Computed redesign of a nanobody against the flagellar protein FlgN

The target is the flagellar protein FlgN from a member of the Bdellovibrionota; the sequence used may be one domain of it. FlgN proteins are chaperones that help export flagellar components. The binder is a nanobody of 115 residues, and both chains are numbered sequentially from their first residue. Every structure and every binding outcome reported here comes from computation; none has been measured.

Target sequence: MDNRLNEKKLYFQRVLAVWEGFCQLHKELYDLTCEEYLTLLASDIDKLETMLPLKDEIITKIGELEKDRTELIEQLNNTGLFATKIVKASDLLAAYAEIDGQNAIPALKNLNSLLIDIVQKIQEQNKKNQQFLNKAMLSLREIKQGFTGKKTYSTYGADGLTRSLNR
Starting nanobody sequence: QVQLVESGGALVQPGGSLRLSCAASGFTHRYAIYRWYRQAPGKEREWVAGMVVASEDGSYEDSVKGRFTISRDDARNTVYLQMNSLKPEDTAVYYCNVEGKHEYWGQGTQVTVSS

Predicted starting complex, target first:
């Protein structure tokens, strides 16, 4: 048996697991971003404050997973398993399209498409949240200043999750 | 500190079975690869089996496929190699290998298949 083929399959399972993790975390962020909008419409300041750390936690987990993905890609390139250097998701799809047998490529392609769709939905929802917040900003700021002057603004400016995944 | 401790190596007769264990301490990685290698006297170390954390499926070298099964106990952070229908050519030192951000090796456990 070609042990290089078995190693390619093992690394592919890691790739799928990482992409599944991204989809799950972004779905959680999307759900929270939608809940944020409803909470803004209800002017529920106490609930908004409880949502800040939850959103920060998801964003932190996404950042950690991005680091894991970078390490995985570096390790994969260092194995010499593929002739072409892998830099972005489309390189992974191309590299694994050449491996015959059971076609795992639909799984990765579907996950990558789902991830891009979820990211776009988060961006759209963040835009709605920001537009509403801009209209209500002075009212929310004046209420917030009555308590302390803390991190209310960081919750809606988290475009750090809007970095596109390379295709 | 990461430490891999293999156990379960023994002398067995042809056709017998063994289960090797590799207990990992000081290591966690969401997407680690676990591997078993073996090295017979006078030969190069060869790949035997591998699996990814959270996967139920393993990959196997052809000569052991159908006879060996790699598995994992997440609660104990331990990977196993179940070896059935053992043959004299399976005689080797078996090494556990784990890869996350870094790669780690155990010290090996001796398996001898002889009548």
């Amino acid at each position: 048996m070609d042990n290089r083929l078995n190693e390619k399959k093992l690394y592919f399972q890691r790739v799928l697991a990482v992409w599944e993790g991204f989809c799950q975390l972004h779905k959680e962020l999307y759900d929270l971003t939608c809940e944020e909008y409803l909470t803004l419409l209800a002017s529920d300041i106490d609930k908004l404050e409880t949502m800040l750390p939850l959103k920060d936690e998801i964003i932190t987990k996404i950042g950690e997973l991005e680091k894991d993905r970078t390490e995985l890609i570096e390790q994969l390139n260092n194995t010499g398993l593929f002739a072409t250097k892998i830099v972005k998701a489309s390189d992974l799809l191309a590299a694994y399209a050449e491996i015959d047998g059971q076609n795992a490529i639909p799984a990765l392609k579907n996950l990558n498409s789902l991830l891009i769709d979820i990211v776009q939905k988060i961006q759209e929802q963040n835009k709605k949240n920001q537009q509403f917040l801009n209209k209500a900003m002075l009212s929310l700021r004046e209420i917030k200043q009555g308590f302390t002057g803390k991190k209310t603004y960081s919750t809606y400016g988290a475009d750090g999750l809007t970095r596109s995944l390379n295709r | 500190q990461v430490q891999l401790v293999e156990s379960g190596g023994a002398l067995v007769q042809p056709g017998g079975s063994l289960r090797l264990s590799c207990a990992a301490s000081g290591f966690t990685h969401r997407y680690a690869i676990y591997r078993w290698y073996r090295q017979a006297p006078g030969k190069e170390r060869e790949w035997v089996a591998g699996m990814v954390v959270a996967s139920e499926d393993g990959s196997y070298e052809d000569s052991v496929k159908g006879r060996f099964t790699i598995s994992r106990d997440d609660a104990r952070n331990t990977v196993y190699l179940q070896m059935n229908s053992l043959k004299p050519e399976d005689t080797a030192v078996y090494y556990c290998n784990v890869e996350g951000k870094h790669e780690y090796w155990g010290q090996g456990t001796q398996v001898t298949v002889s009548s």

The modelled site on the target is almost entirely helical, running from N3 to G21 and from E64 to Q75, with M1 in a loop. It mixes nonpolar residues (L10, A17, V18, L65) with acidic ones (E7, E64, D68, E71).

In the starting design, the CDR1 of the binder supplies Y31, which lies against A17, V18 and L65 of the target and forms a backbone hydrogen bond to R14. Beside it, I33 contacts L10, Y11 and R14, while R35 forms a salt bridge with E7, and R30 forms one with D68. From CDR2, V52 covers L10, Q13 and R14, and S59 touches N6 and L10. Framework residue W47 rests on N3 and N6 and hydrogen-bonds to E7, and Y60 makes a backbone hydrogen bond to N6. In CDR3, E99 hydrogen-bonds to Y11, the backbone of G100 hydrogen-bonds to R14 and Q75, and K101 pairs with E71 while its backbone reaches Q75. This design is the first template.

The first design carries R30K+S55M. If it is tested, it should come out level with the template, which stays in place. In CDR1, R30 forms a salt bridge with target D68, and K30 keeps no steady contact despite its positive charge. In CDR2, S55 only grazes target Q13, whereas the longer M55 rests against it. The lost ionic contact and the added packing may offset each other, but the pair does not separate them.

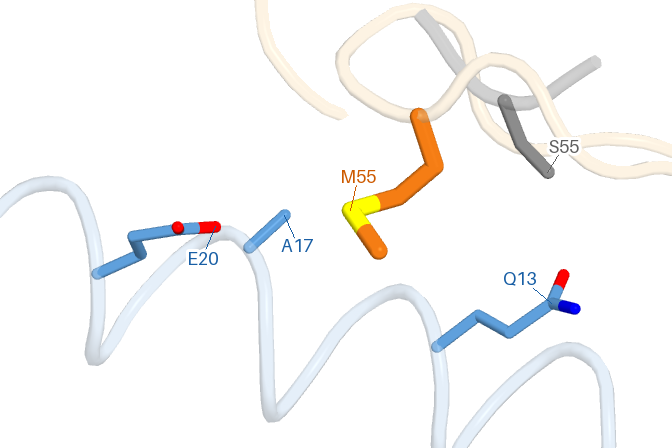
Close-up of S55M near target residues Q13, A17 and E20, with the old side chain in gray, the new one in orange and the target's residues in blue. These views use one predicted model apiece and draw its polar contacts as dashes; the discussion ignores those that don't recur across predictions.

The next design carries the single replacement R30N. Relative to the template, predicted binding persists unchanged, and the template is retained. N30 is shorter and uncharged, and it has no steady contact where R30 paired with target D68. Elsewhere, binder D62 now sits near target D2, a pairing of like charges. That the prediction holds steady suggests that the R30 salt bridge contributes little in this template.

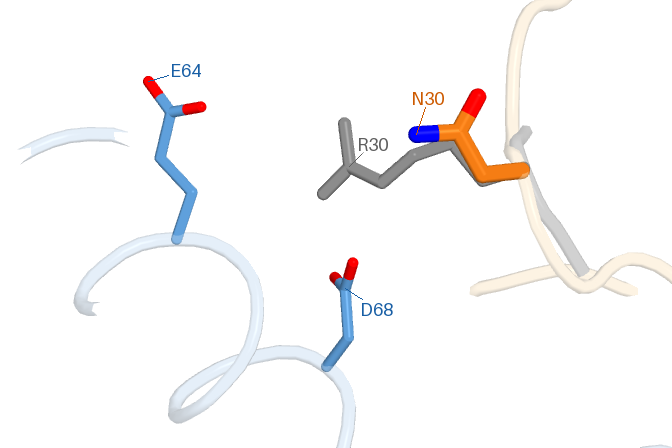
Close-up of R30N with target residues E64 and D68.

A third design has S55A. In this variant, the binder's predicted hold on the target is unchanged, so the template stays as it was. The small, nonpolar A55 packs on target Q13, which S55 scarcely meets. The contact gained is modest, and the position appears to tolerate the loss of the serine hydroxyl.

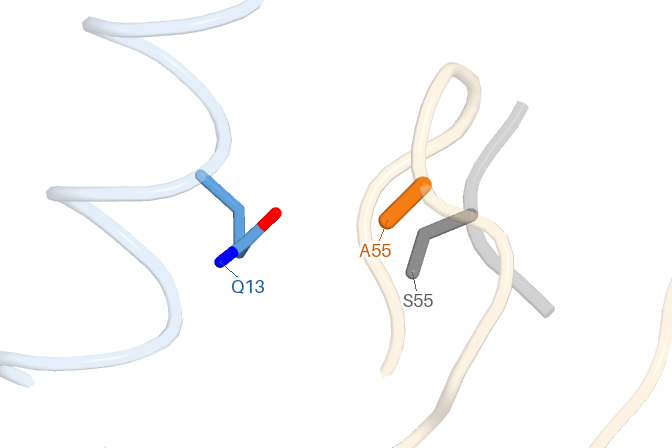
Close-up of S55A beside target residue Q13.

The following design combines R35H+G100L. If it is tested, it should come out far behind the template, which is kept. The model gives no reliable placement for this variant, so its new contacts cannot be read. What is at stake is clear from the template: R35 packs on target E7 and forms a salt bridge with it, and the backbone of G100 hydrogen-bonds to R14 and Q75. Histidine, often neutral, is probably a weaker partner for E7, but the pair leaves the share of each replacement open.

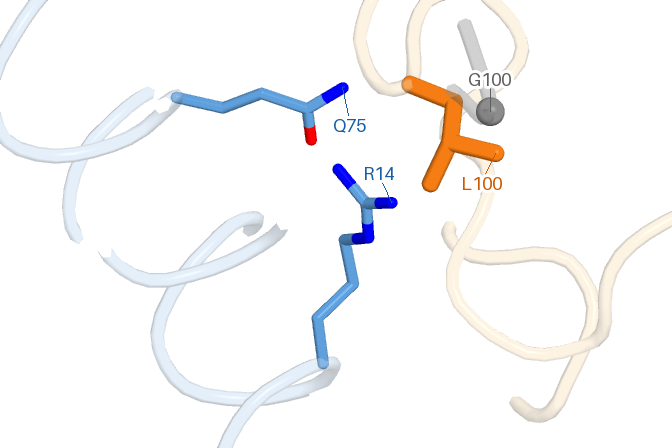
Close-up of G100L, laid onto the earlier design's pose, with target residues R14 and Q75.

Another paired design carries G50R+G100V. Relative to the template, predicted binding deteriorates severely, and the template does not change. Again the binder cannot be placed with confidence. In the template, G50 in CDR2 lies lightly against target L10, and G100 in CDR3 provides its two backbone hydrogen bonds. Both replacements add bulk at glycines close to the target, which may be hard to accommodate; the result does not say which one matters more.

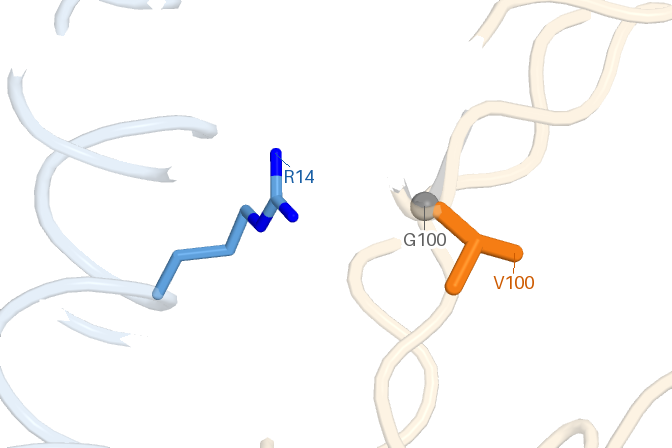
Close-up of G100V, laid onto the earlier design's pose, with target residue R14.

The next design tests G50S alone. In this variant, the binder's hold on the target is predicted to be far weaker, and the template is retained. No dependable pose emerges, although serine is among the smallest side chains. Since G50 touches only L10, and lightly, the likely inference is that there is little room here for any side chain, though the contacts alone do not prove it.

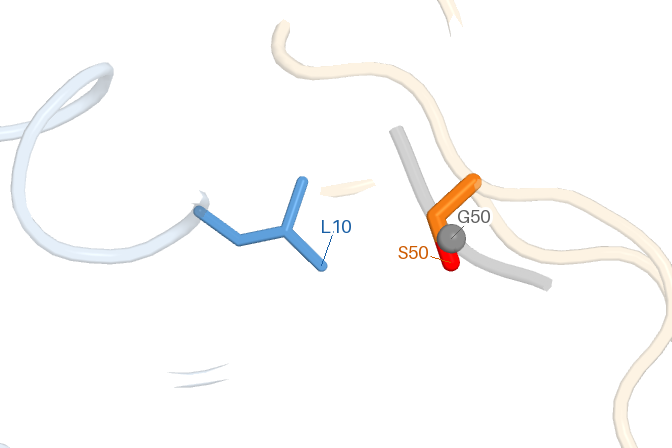
Close-up of G50S beside target residue L10.

The next design joins D57F in CDR2 to K101R in CDR3. If it is tested, it should come out ahead of the template, and it becomes the new template. D57 merely brushes target Q13, while F57 packs on K9, L10 and Q13. K101 forms a salt bridge with E71; R101 instead pairs with E64 and D68, still packs on E71 and keeps its backbone hydrogen bond to Q75. Elsewhere, H29 packs on and hydrogen-bonds to D68, and S59 gains a hydrogen bond to N6. Larger nonpolar contact and a second acidic partner plausibly both help, but the two replacements are not tested apart.

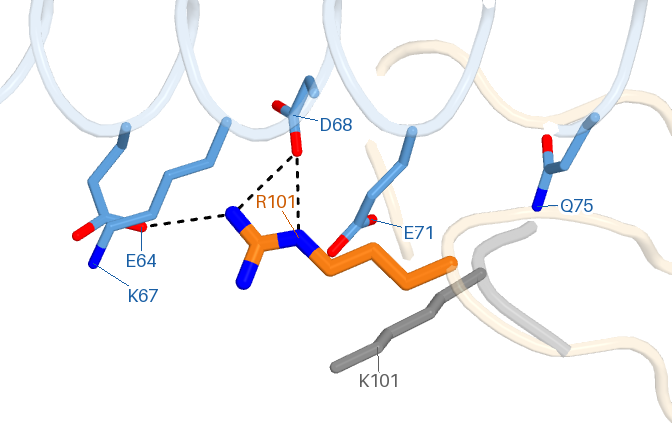
Close-up of K101R with target residues E64, K67, D68, E71 and Q75.

On this template, the next design has Y31K. Relative to the template, predicted binding deteriorates by a large margin, so the replacement is not carried forward. K31 keeps the backbone hydrogen bond to target R14 and the packing on A17 and V18, but it loses L65. Around it, H29 loses its contacts with D68 and E99 its packing on Q75, while S55 gains packing on Q13. A charged, non-aromatic side chain is probably a poor substitute for tyrosine against this largely nonpolar patch.

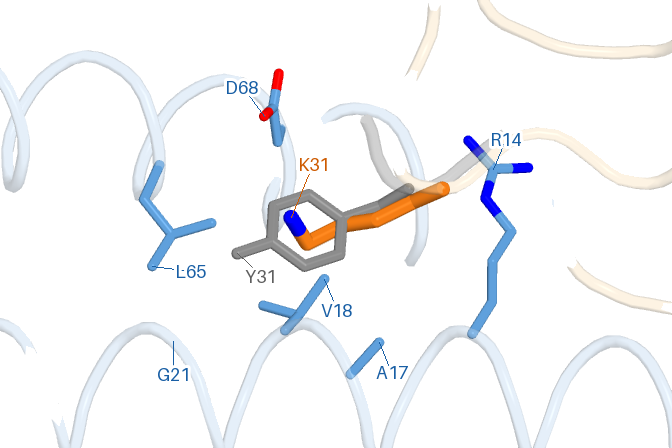
Close-up of Y31K with target residues R14, A17, V18, G21, L65 and D68.

The next design carries I33W. In this variant, the binder's hold on the target is predicted to be much weaker, and the template stays. I33 packs on target L10, Y11 and R14, but with W33 the complex has no trustworthy placement. Tryptophan is nonpolar enough for the site, so its much greater size is the likelier problem.

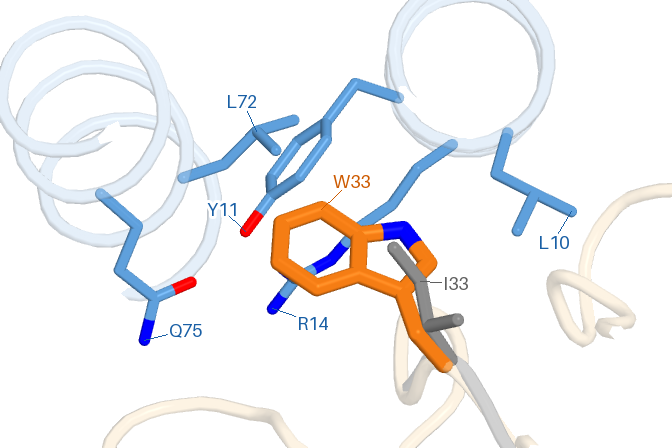
Close-up of I33W, laid onto the earlier design's pose, with target residues L10, Y11, R14, L72 and Q75.

The next design has R101Y. If it is tested, it should come out behind the template, which remains. Y101 still packs on target E71 and keeps the backbone hydrogen bond to Q75, but the salt bridges of R101 with E64 and D68 are gone. R30 takes up a salt bridge with D68, while H29 loses its contacts with that residue and F57 no longer packs on K9. The loss of positive charge among acidic residues is the simplest explanation.

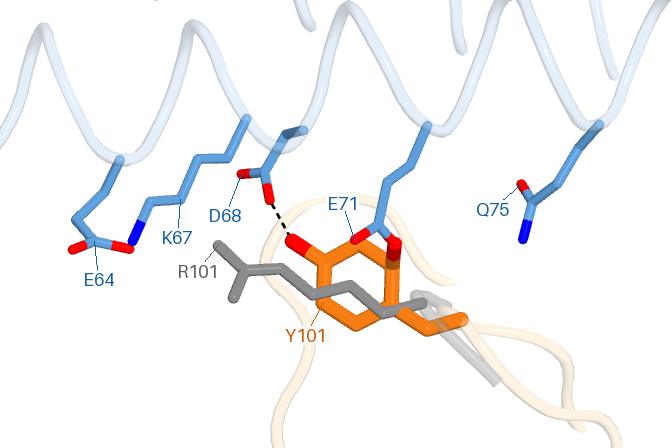
Close-up of R101Y with target residues E64, K67, D68, E71 and Q75.

The next design carries S59D. Relative to the template, predicted binding persists unchanged, and the template is kept. D59 retains the hydrogen bond to target N6, packs on that residue and adds a salt bridge with K9, but gives up the packing of S59 on L10. Elsewhere, E61 gains contact with M1, and H29 loses its contacts with D68. The new ionic contact may simply be balanced by these losses.

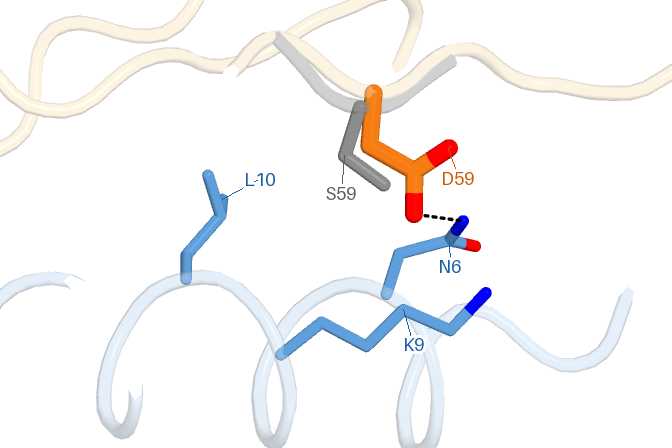
Close-up of S59D with target residues N6, K9 and L10.

The next design combines H29Y+S55M. In this variant, the binder's hold on the target is predicted to be weaker, so neither replacement is adopted. Y29 still packs on target D68 but loses the hydrogen bond of H29. M55 packs on Q13 and A17, where S55 has only slight contact with Q13. Meanwhile, F57 loses its packing on K9 and L10, and E99 its packing on Q75. The larger M55 may disturb its neighbor F57, although the pair cannot settle this.

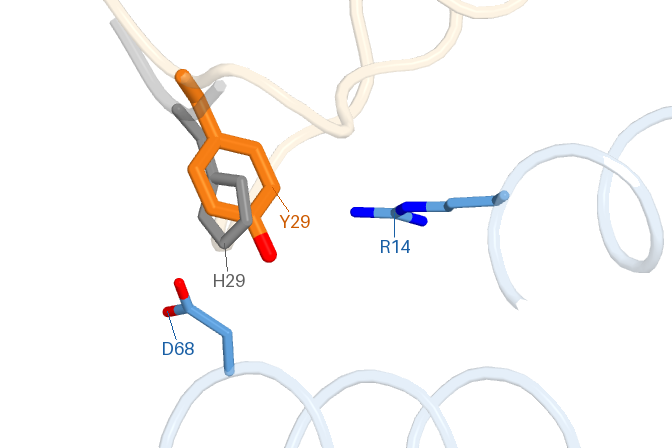
Close-up of H29Y, from the design that also carries S55M, with target residues R14 and D68.

H29Y also appears in the next design, this time as H29Y+E56D. If it is tested, it should come out level with the template, which does not change. Y29 again packs on target D68 without the hydrogen bond. Position 56 has no steady contact before or after, and aspartate keeps the negative charge. E99 loses its packing on Q75, and R101 its salt bridge with E64. The prediction absorbs these losses, and the contacts do not show how.

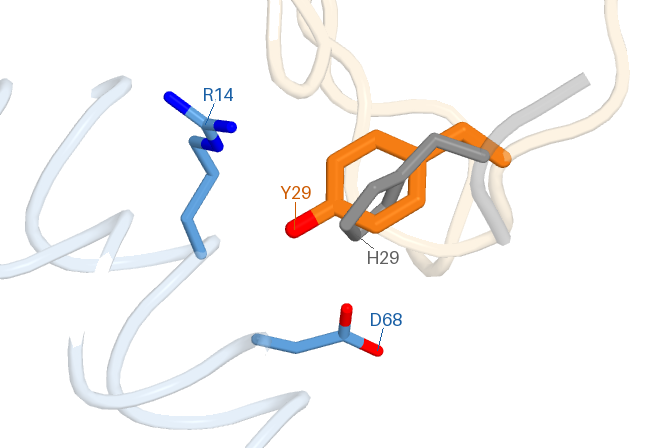
Close-up of H29Y, from the design that also carries E56D, with target residues R14 and D68.

The next design carries G100L+R101K. Relative to the template, predicted binding deteriorates, and the template is retained. L100 keeps both backbone hydrogen bonds, to target R14 and Q75. K101 pairs with E71 rather than with E64 and D68, while retaining its packing on E71 and its backbone hydrogen bond to Q75. F57 also loses K9 and L10, and S59 its hydrogen bond to N6. Having fewer acidic partners at position 101 may contribute, but the effect of L100 is not isolated.

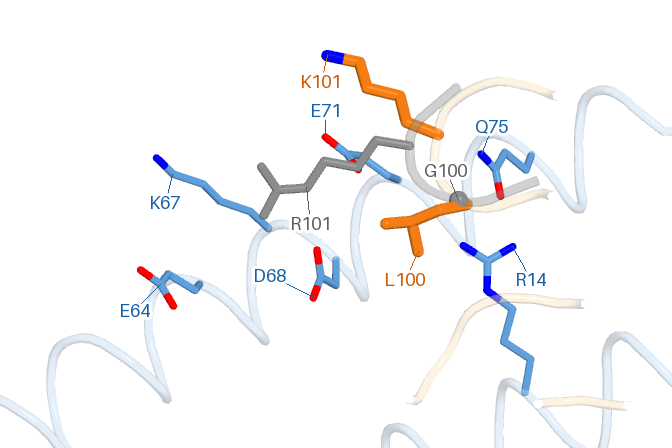
Close-up of R101K and G100L with target residues R14, E64, K67, D68, E71 and Q75.

The next design has H102G in CDR3. In this variant, the binder's hold on the target is predicted to be stronger, and the design becomes the new template. H102 has only slight contact with target Q75, and G102 has similarly slight contact with E71 and Q75. R101 even loses its backbone hydrogen bond to Q75. The listed contacts therefore do not account for the gain.

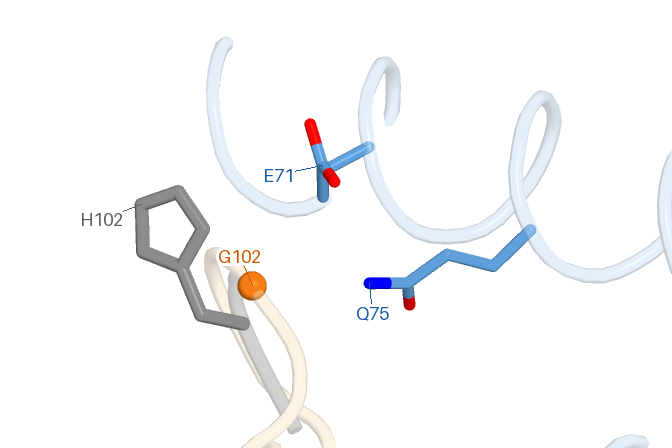
Close-up of H102G with target residues E71 and Q75.

The next design carries E99Q. If it is tested, it should come out behind the template, which stays in place. Q99 keeps the hydrogen bond to target Y11 and the packing on Q75, and adds a hydrogen bond to Q75. On contacts alone it should not lose ground. The replacement does remove a negative charge, which may matter here, but no listed contact confirms it.

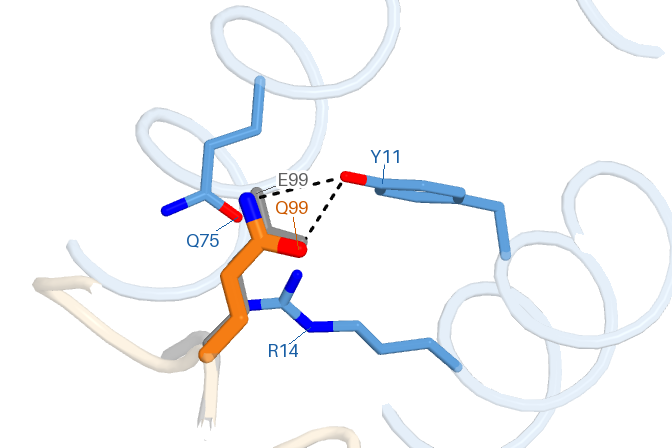
Close-up of E99Q with target residues Y11, R14 and Q75.

The next design has R35H on its own. Relative to the template, predicted binding deteriorates, and R35 is kept. R35 packs on target E7 and forms a salt bridge with it; H35 makes only slight contact with L10. W47 loses its hydrogen bond to E7 and G100 its backbone hydrogen bond to R14, while G102 gains one to Q75. Loss of a dependable positive charge opposite E7 is the likely cause.

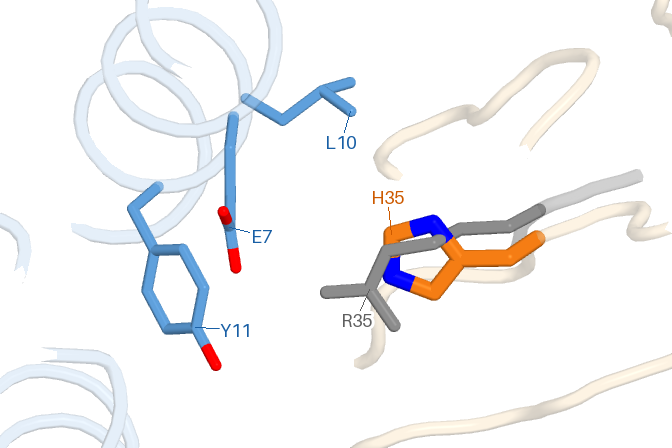
Close-up of R35H with target residues E7, L10 and Y11.

The best design overall is therefore the starting nanobody with D57F+K101R+H102G, predicted to bind far better than the start. In its confidently modelled interface, F57 packs on target K9, L10 and Q13. The side chain of R101 forms salt bridges with E64 and D68, hydrogen-bonds to the backbone of E64 and packs on K67.

Final nanobody sequence: QVQLVESGGALVQPGGSLRLSCAASGFTHRYAIYRWYRQAPGKEREWVAGMVVASEFGSYEDSVKGRFTISRDDARNTVYLQMNSLKPEDTAVYYCNVEGRGEYWGQGTQVTVSS

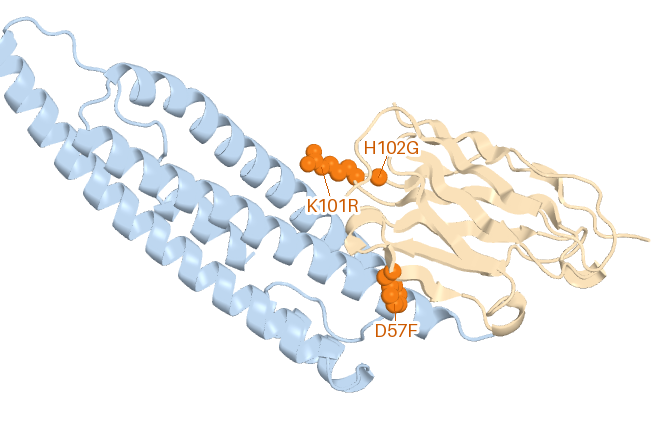
The whole final complex, with the target in pale blue, the binder in pale orange and the side chains that differ from the start shown as orange spheres.

Taken together, the predictions favor a binder that places nonpolar side chains of the right size along the first helical stretch and positive charge opposite the acidic residues. At position 31, an aromatic side chain suits A17, V18 and L65 better than lysine. At position 33, a medium-sized nonpolar residue such as isoleucine is preferred to tryptophan. F57 extends the contact over K9, L10 and Q13, although its benefit is known only together with K101R.

Arginine is favored at position 35, opposite E7, and at position 101, near E64 and D68. The case against tyrosine at 101 is direct, while the case against lysine rests on paired replacements. E99 is preferred to glutamine for reasons the contacts leave unclear, and the same is true of glycine over histidine at 102.

Glycine should be kept at position 50, where even serine is predicted to be very costly. Larger residues at position 100 appear only in designs predicted to be worse, always with a second replacement, so caution there is sensible but unproven. Positions 30 and 59 tolerate the changes tried, as does 55 in the first template; methionine at 55 is less certain beside F57. H29Y is tolerated in one pair and not in the other. W47, V52 and Y60 also contribute to the modelled interface, but no replacement tests them.